Mutating a nanobody against a DtxR-type helix-turn-helix protein

The starting design was a nanobody (VHH) modelled against a mostly helical surface of an HTH DtxR-type domain-containing protein from Bacillota. All structures and all judgments about binding here came from computation, not from experiment.

Target sequence: MKLHASGEDYLEAILVLKKKLDMVRSVDVARHMGVSKPSVCVAVNTLKDGGFLTMDEDHLLHLTDVGREVAEKIYERHCFFTEQLIAAGVDPETAEVDACRIEHVISNESFERLKEAAFRNQESEISALSKAIKDKPIE

Starting nanobody: DVQLVESGGGVVQPGGSLRLSCVASGYISSNYSMGWYRQAPGKEREKVAHILFTGSIYYADSAKGRFTISRDESKNTVYLQMNSLRPEDTAAYYCRARNRFTNPAYWGQGTLVTVSS

Residues are numbered sequentially along each chain, not by an antibody scheme. CDR1 lay against target Lys20, Arg31 and His32. In CDR2, Phe53 rested on target Tyr75 and His78, while Leu52 and Tyr58 met target Pro92. CDR3 faced an acidic surface: Arg96 and Arg98 formed salt bridges with target Glu93, Arg100 paired with target Glu12 and Glu103, and Phe101 lay on target Asp9 and Met33. Framework Lys47 and Glu73 added salt bridges to target Asp91 and Lys20, respectively. Each variant was compared with its parent, the best design up to that point.

1. Tyr58Val, in CDR2, decreased predicted affinity. Valine still touched target Pro92, as tyrosine had, but a small branched side chain probably covered the proline less well than a flat aromatic ring. Tyr58 stayed.

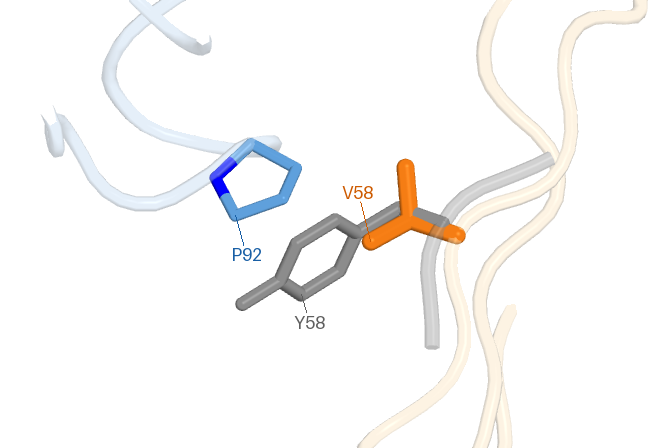
Tyr58Val is shown beside target Pro92, with the old side chain gray, the new one orange and the target blue. Each close-up shows one of several predicted models, with close polar atoms joined by dashes; the text follows the consensus of the predictions, so the two can differ.

2. Tyr58Met came out far behind in the prediction. The parent's tyrosine had rested on target Pro92, whereas this variant could not be placed reliably, so its contacts offered no explanation. Together with valine, it suggested that hydrophobicity alone was not enough here.

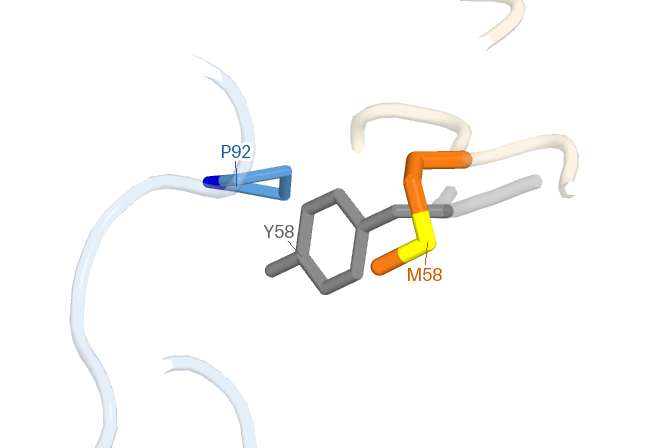
Tyr58Met is shown with target Pro92.

3. Leu52Phe, in CDR2, left predicted affinity about the same and was not kept. The ring retained leucine's contacts with target Pro92 and Glu96 and also reached Thr82 and Ile86. Elsewhere, binder His50 gained a hydrogen bond to target Glu96, but the salt bridges to target Asp91 and Glu103 disappeared. Gains and losses may have cancelled.

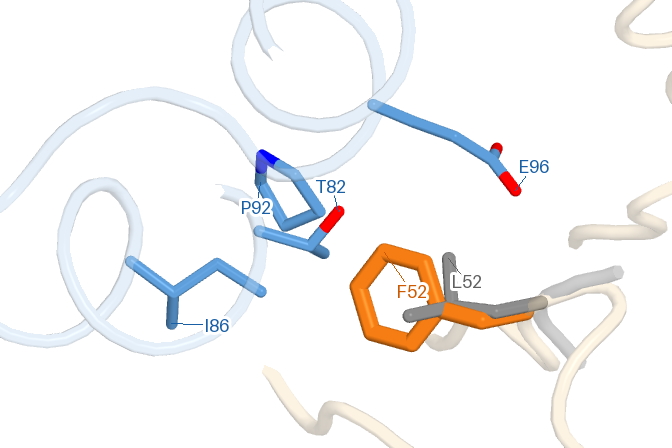
Leu52Phe is shown among target Thr82, Ile86, Pro92 and Glu96.

4. Asn31Ser + Arg100Phe + Phe101Tyr came out level with the parent in the prediction. In CDR1, serine kept asparagine's hydrogen bond to the backbone of target His32 but not the one to its side chain. In CDR3, Phe100 gave up arginine's salt bridges while staying against target His78 and Cys100, and Tyr101 added contacts with target Ala13 and His32. A neutral total can hide opposing effects. The parent was retained.

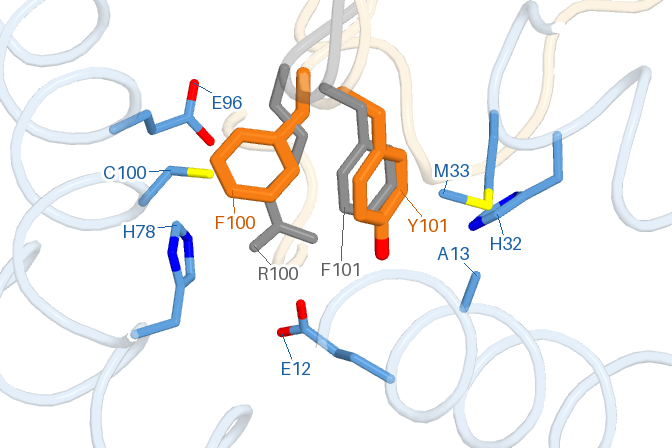
Phe101Tyr and Arg100Phe are shown with target residues including Glu12, His32, Met33, His78 and Cys100.

5. Phe101Asp made little difference to predicted affinity and was not adopted. Aspartate stayed against target Met33 but put a negative charge near target Asp9, where the ring had packed. New packing by binder Ser29 and Phe53 may have offset the expected repulsion. In this parent, the ring at 101 appeared dispensable.

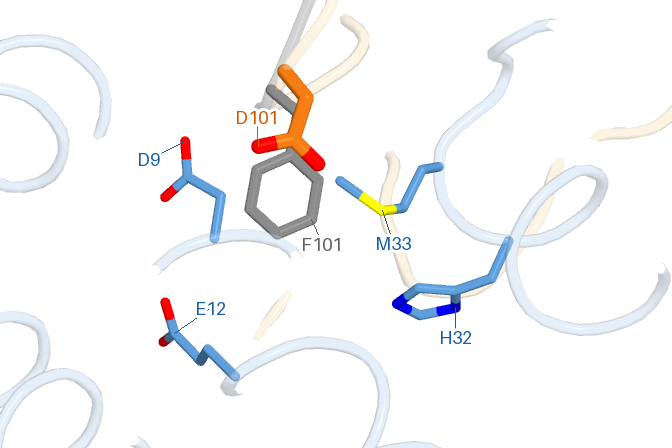
Phe101Asp is shown with target Asp9, Glu12, His32 and Met33.

6. Asn31Ser alone increased predicted affinity and gave a new parent. Serine still lay against target His32 and hydrogen-bonded to its side chain, although asparagine's bond to its backbone was lost. The smaller residue may have let the nanobody settle better, since packing appeared on target Lys20, Asp91 and Cys100. By inference, the two CDR3 mutations in variant 4 had together cancelled this benefit.

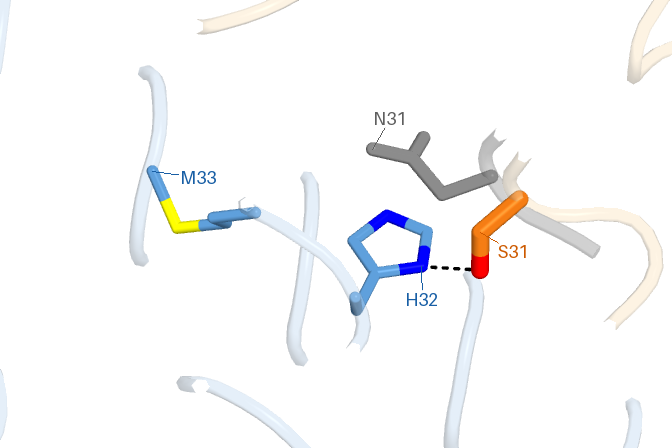
Asn31Ser is shown beside target His32 and Met33.

7. Met34Ala + Phe53Trp + Arg98Phe came out ahead in the prediction, and all three were carried forward. Trp53 kept phenylalanine's packing on target Tyr75 and His78, extended to Glu12 and Val16, and hydrogen-bonded to His78. Its larger ring, which carries an NH donor, seemed suited to spanning these helices. Phe98 exchanged a salt bridge with target Glu93 for broader packing across Pro92, Glu93 and Glu96. Binder position 34, in CDR1, made no lasting target contact before or after. The pose shifted, and no single mutation could be credited.

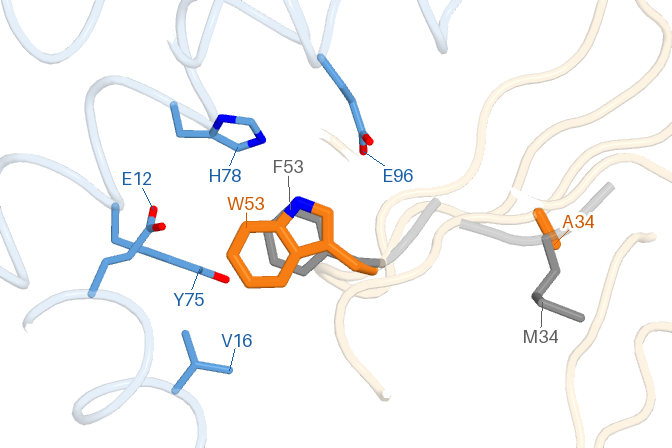
Phe53Trp and Met34Ala are shown with target Glu12, Val16, Tyr75, His78 and Glu96.

8. With Ser33Glu + Phe98Tyr + Phe101Pro, predicted affinity decreased. Ser33 in CDR1 had hydrogen-bonded to target Glu96, and glutamate put a like charge there instead. Tyr98 hydrogen-bonded to target Glu96 but left Pro92, while Pro101 met target Glu96, Val97 and Cys100 in place of Asp9 and Met33. Repulsion was a plausible cause, though three mutations and an altered pose left it unproven.

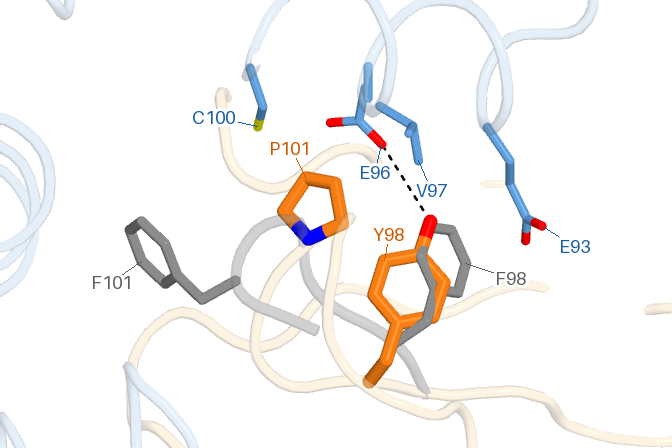
Phe101Pro and Phe98Tyr are shown with target Glu93, Glu96, Val97 and Cys100, the parent overlaid on the new pose.

9. Phe98Leu + Arg100Ala + Asn103Ser, all in CDR3, was expected to hurt binding greatly. Leu98 kept only target Glu93 from the patch that phenylalanine had covered. Ala100 lost the salt bridge to target Glu12 and the packing on His78 and Glu96, and merely grazed Cys100. Ser103 lost asparagine's faint contact with target Met33 and Gly34. Shrinking all three side chains probably removed too much of the loop's interface.

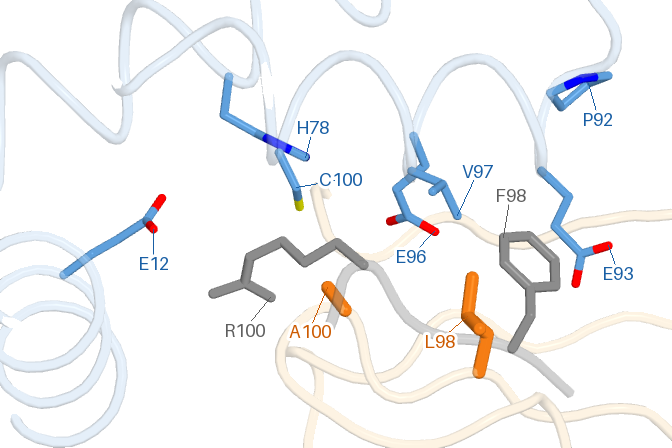
Arg100Ala and Phe98Leu are shown with target residues including Glu12, His78, Pro92, Glu93 and Cys100.

10. Tyr58Val + Phe98Arg + Phe101Arg fell behind the parent in the prediction. Arg98 traded the ring's packing for a salt bridge to target Glu93, and Arg101 left target Met33 while pairing with Asp9 and Glu12. Val58 touched target Pro92 as well as Ile86, tyrosine's partner in this parent. Matching the target's charges did not guarantee a gain, although Tyr58Val, already unfavorable alone, may have contributed to the loss.

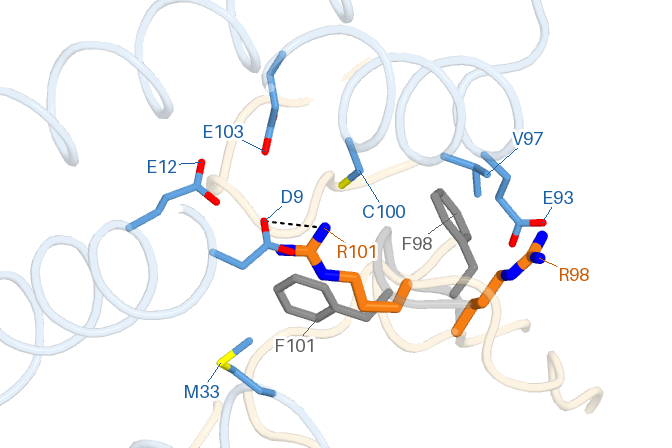
Phe101Arg and Phe98Arg are shown with target residues including Asp9, Glu12, Met33 and Glu93.

11. Tyr27Leu + Arg96His + Phe101Met lowered predicted affinity. In CDR1, Leu27 lost tyrosine's packing on target Arg31. His96 made a hydrogen bond to target Glu93 where arginine had made a salt bridge. Met101 preserved the contacts with target Asp9 and Met33, so the first two mutations seemed the likelier causes, though neither was isolated.

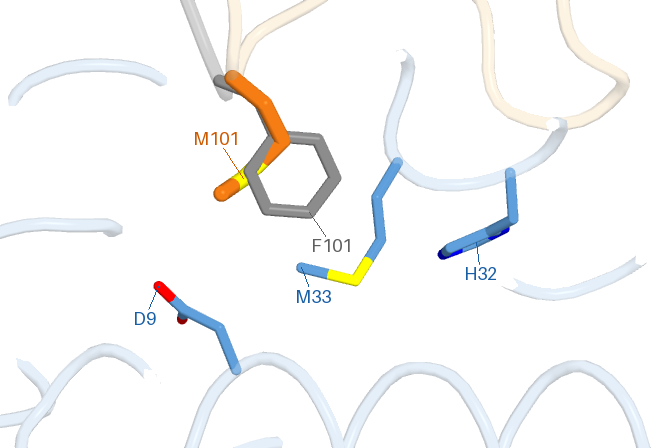
Phe101Met is shown with target Asp9, His32 and Met33.

12. Asn99Asp, in CDR3, was expected to help binding and joined the parent. Both asparagine and aspartate only brushed target Glu96 and Val97, and binder Arg100 lost its packing on target His78. The contacts did not explain the gain, particularly for a negative charge added near an acidic surface.

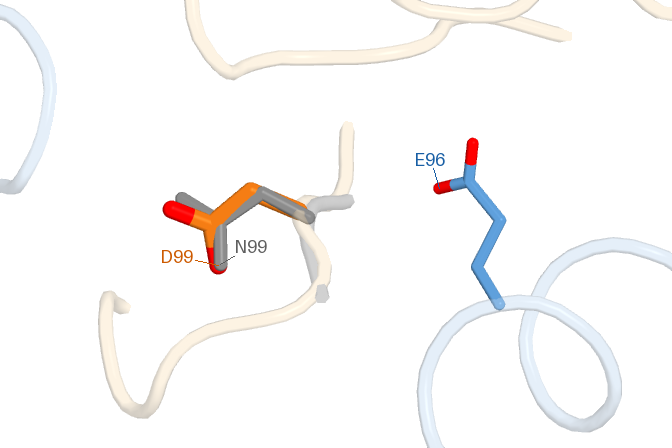
Asn99Asp is shown near target Glu96.

13. Tyr27Lys came out behind in the prediction. Tyrosine had lain against target Arg31, whereas lysine found no stable partner, and hydrogen bonds from binder Ser30 to target His32 and from binder Tyr37 to target Asp91 were lost. An aromatic ring can stack against arginine, which may be why neither lysine nor the earlier leucine held this contact.

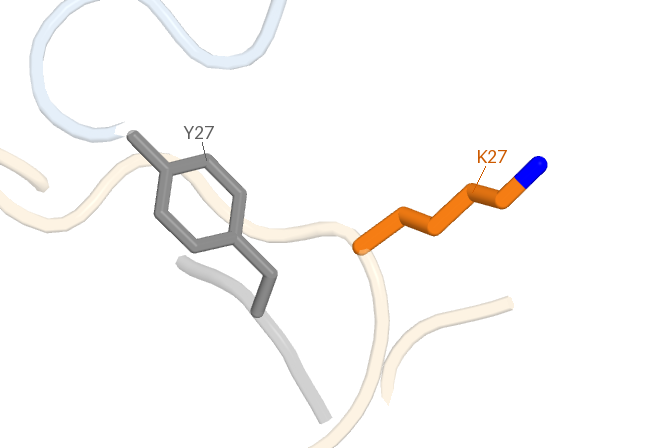
Tyr27Lys is shown with the parent overlaid on the new pose and no target residue near enough to draw.

14. Phe101Arg on its own decreased predicted affinity. Arginine kept the packing on target Asp9 and Met33 and reached Cys100, but formed no salt bridge this time. Contacts with target Cys79, Asp91 and Pro92 were lost elsewhere. Since aspartate had been tolerated in an earlier parent, these wider disturbances seemed a better explanation than loss of the ring itself.

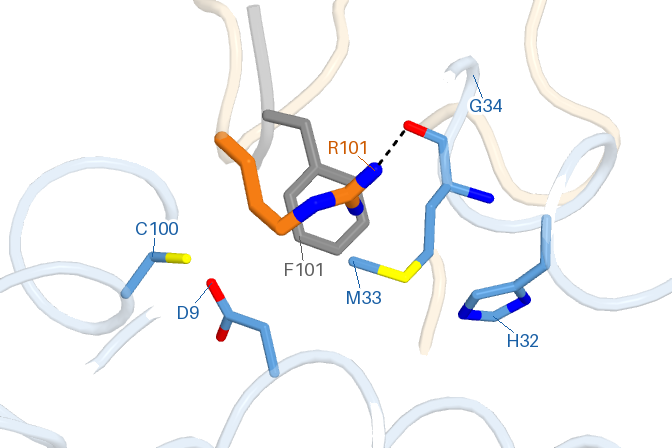
Phe101Arg is shown with target Asp9, His32, Met33, Gly34 and Cys100.

15. Phe98Asn caused a large decrease in predicted affinity. The ring had covered target Pro92 and Glu93, while asparagine only skimmed Glu93 and Val97. CDR1 contacts also changed, with binder Tyr27 moving from target Arg31 to Gly34 and Val35. This single mutation suggested that position 98 needed a large side chain able to lie along the target helix.

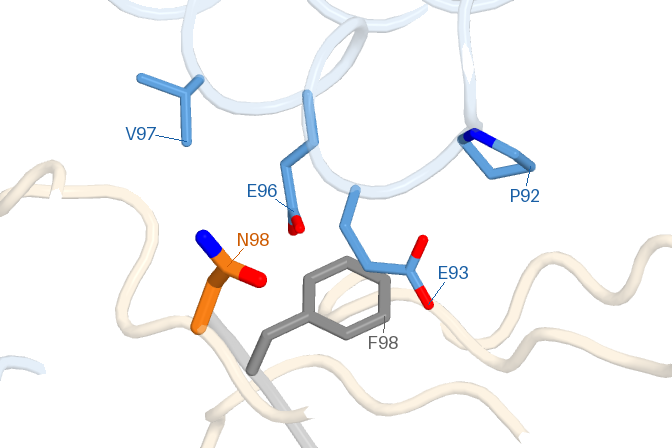
Phe98Asn is shown with target Pro92, Glu93, Glu96 and Val97.

16. Ser31Asn + Ile57Thr + Phe98Arg was expected to hurt binding, and the parent stood. Asn31 lost serine's hydrogen bond to the backbone of target His32. Arg98 regained the salt bridge to target Glu93 and touched Val97, but left Pro92. Binder position 57, in CDR2, had no lasting target contact in either form. The pose moved, and undoing two previously adopted mutations probably explained the loss, in unknown shares.

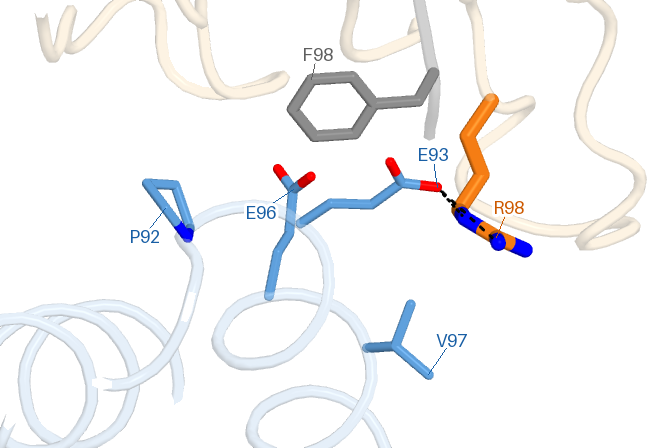
Phe98Arg is shown with target Pro92, Glu93, Glu96 and Val97.

The best design overall was variant 12, carrying Asn31Ser + Met34Ala + Phe53Trp + Arg98Phe + Asn99Asp. It came out far ahead of the start in the prediction, with a confidently modelled interface.

Final nanobody: DVQLVESGGGVVQPGGSLRLSCVASGYISSSYSAGWYRQAPGKEREKVAHILWTGSIYYADSAKGRFTISRDESKNTVYLQMNSLRPEDTAAYYCRAFDRFTNPAYWGQGTLVTVSS

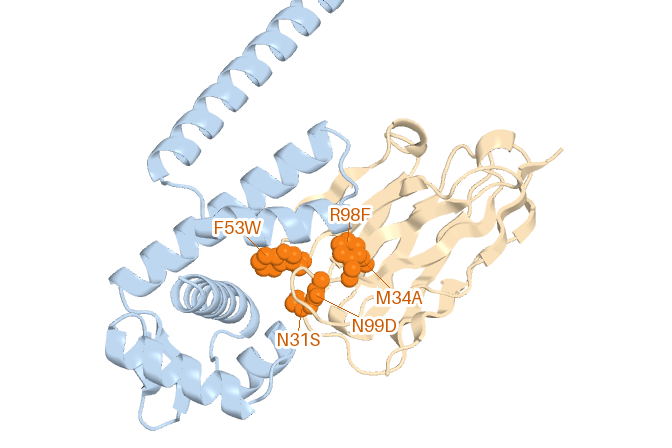
The whole final complex is shown with the target pale blue, the binder pale orange and the side chains that differ from the start as orange spheres.

Although much of this site was acidic, the predictions favored aromatic packing at several binder positions: Phe98 on target Pro92 and Glu93, Tyr27 on target Arg31, and Tyr58 on target Pro92 or, later, Ile86. Single mutations supported each of these. Trp53, spanning target Glu12, Val16, Tyr75 and His78, also belonged to the favored design, but was introduced only in combination.

Among polar residues, the predictions favored a small serine at binder position 31, against target His32, and aspartate at 99 for reasons the contacts did not reveal. The best design also kept Ser33 hydrogen-bonded to target Glu96, and Arg96 and Arg100 paired with target Glu93 and Glu12, though those positions were changed only alongside others. Binder position 101 was more permissive, but nothing tried there improved on phenylalanine.

The predictions argued against a small polar residue at binder position 98, valine or methionine at 58, lysine at 27 and arginine at 101. With less certainty, they also disfavored an acid at 33, alanine at 100, and giving up the ring at 98 for another salt bridge.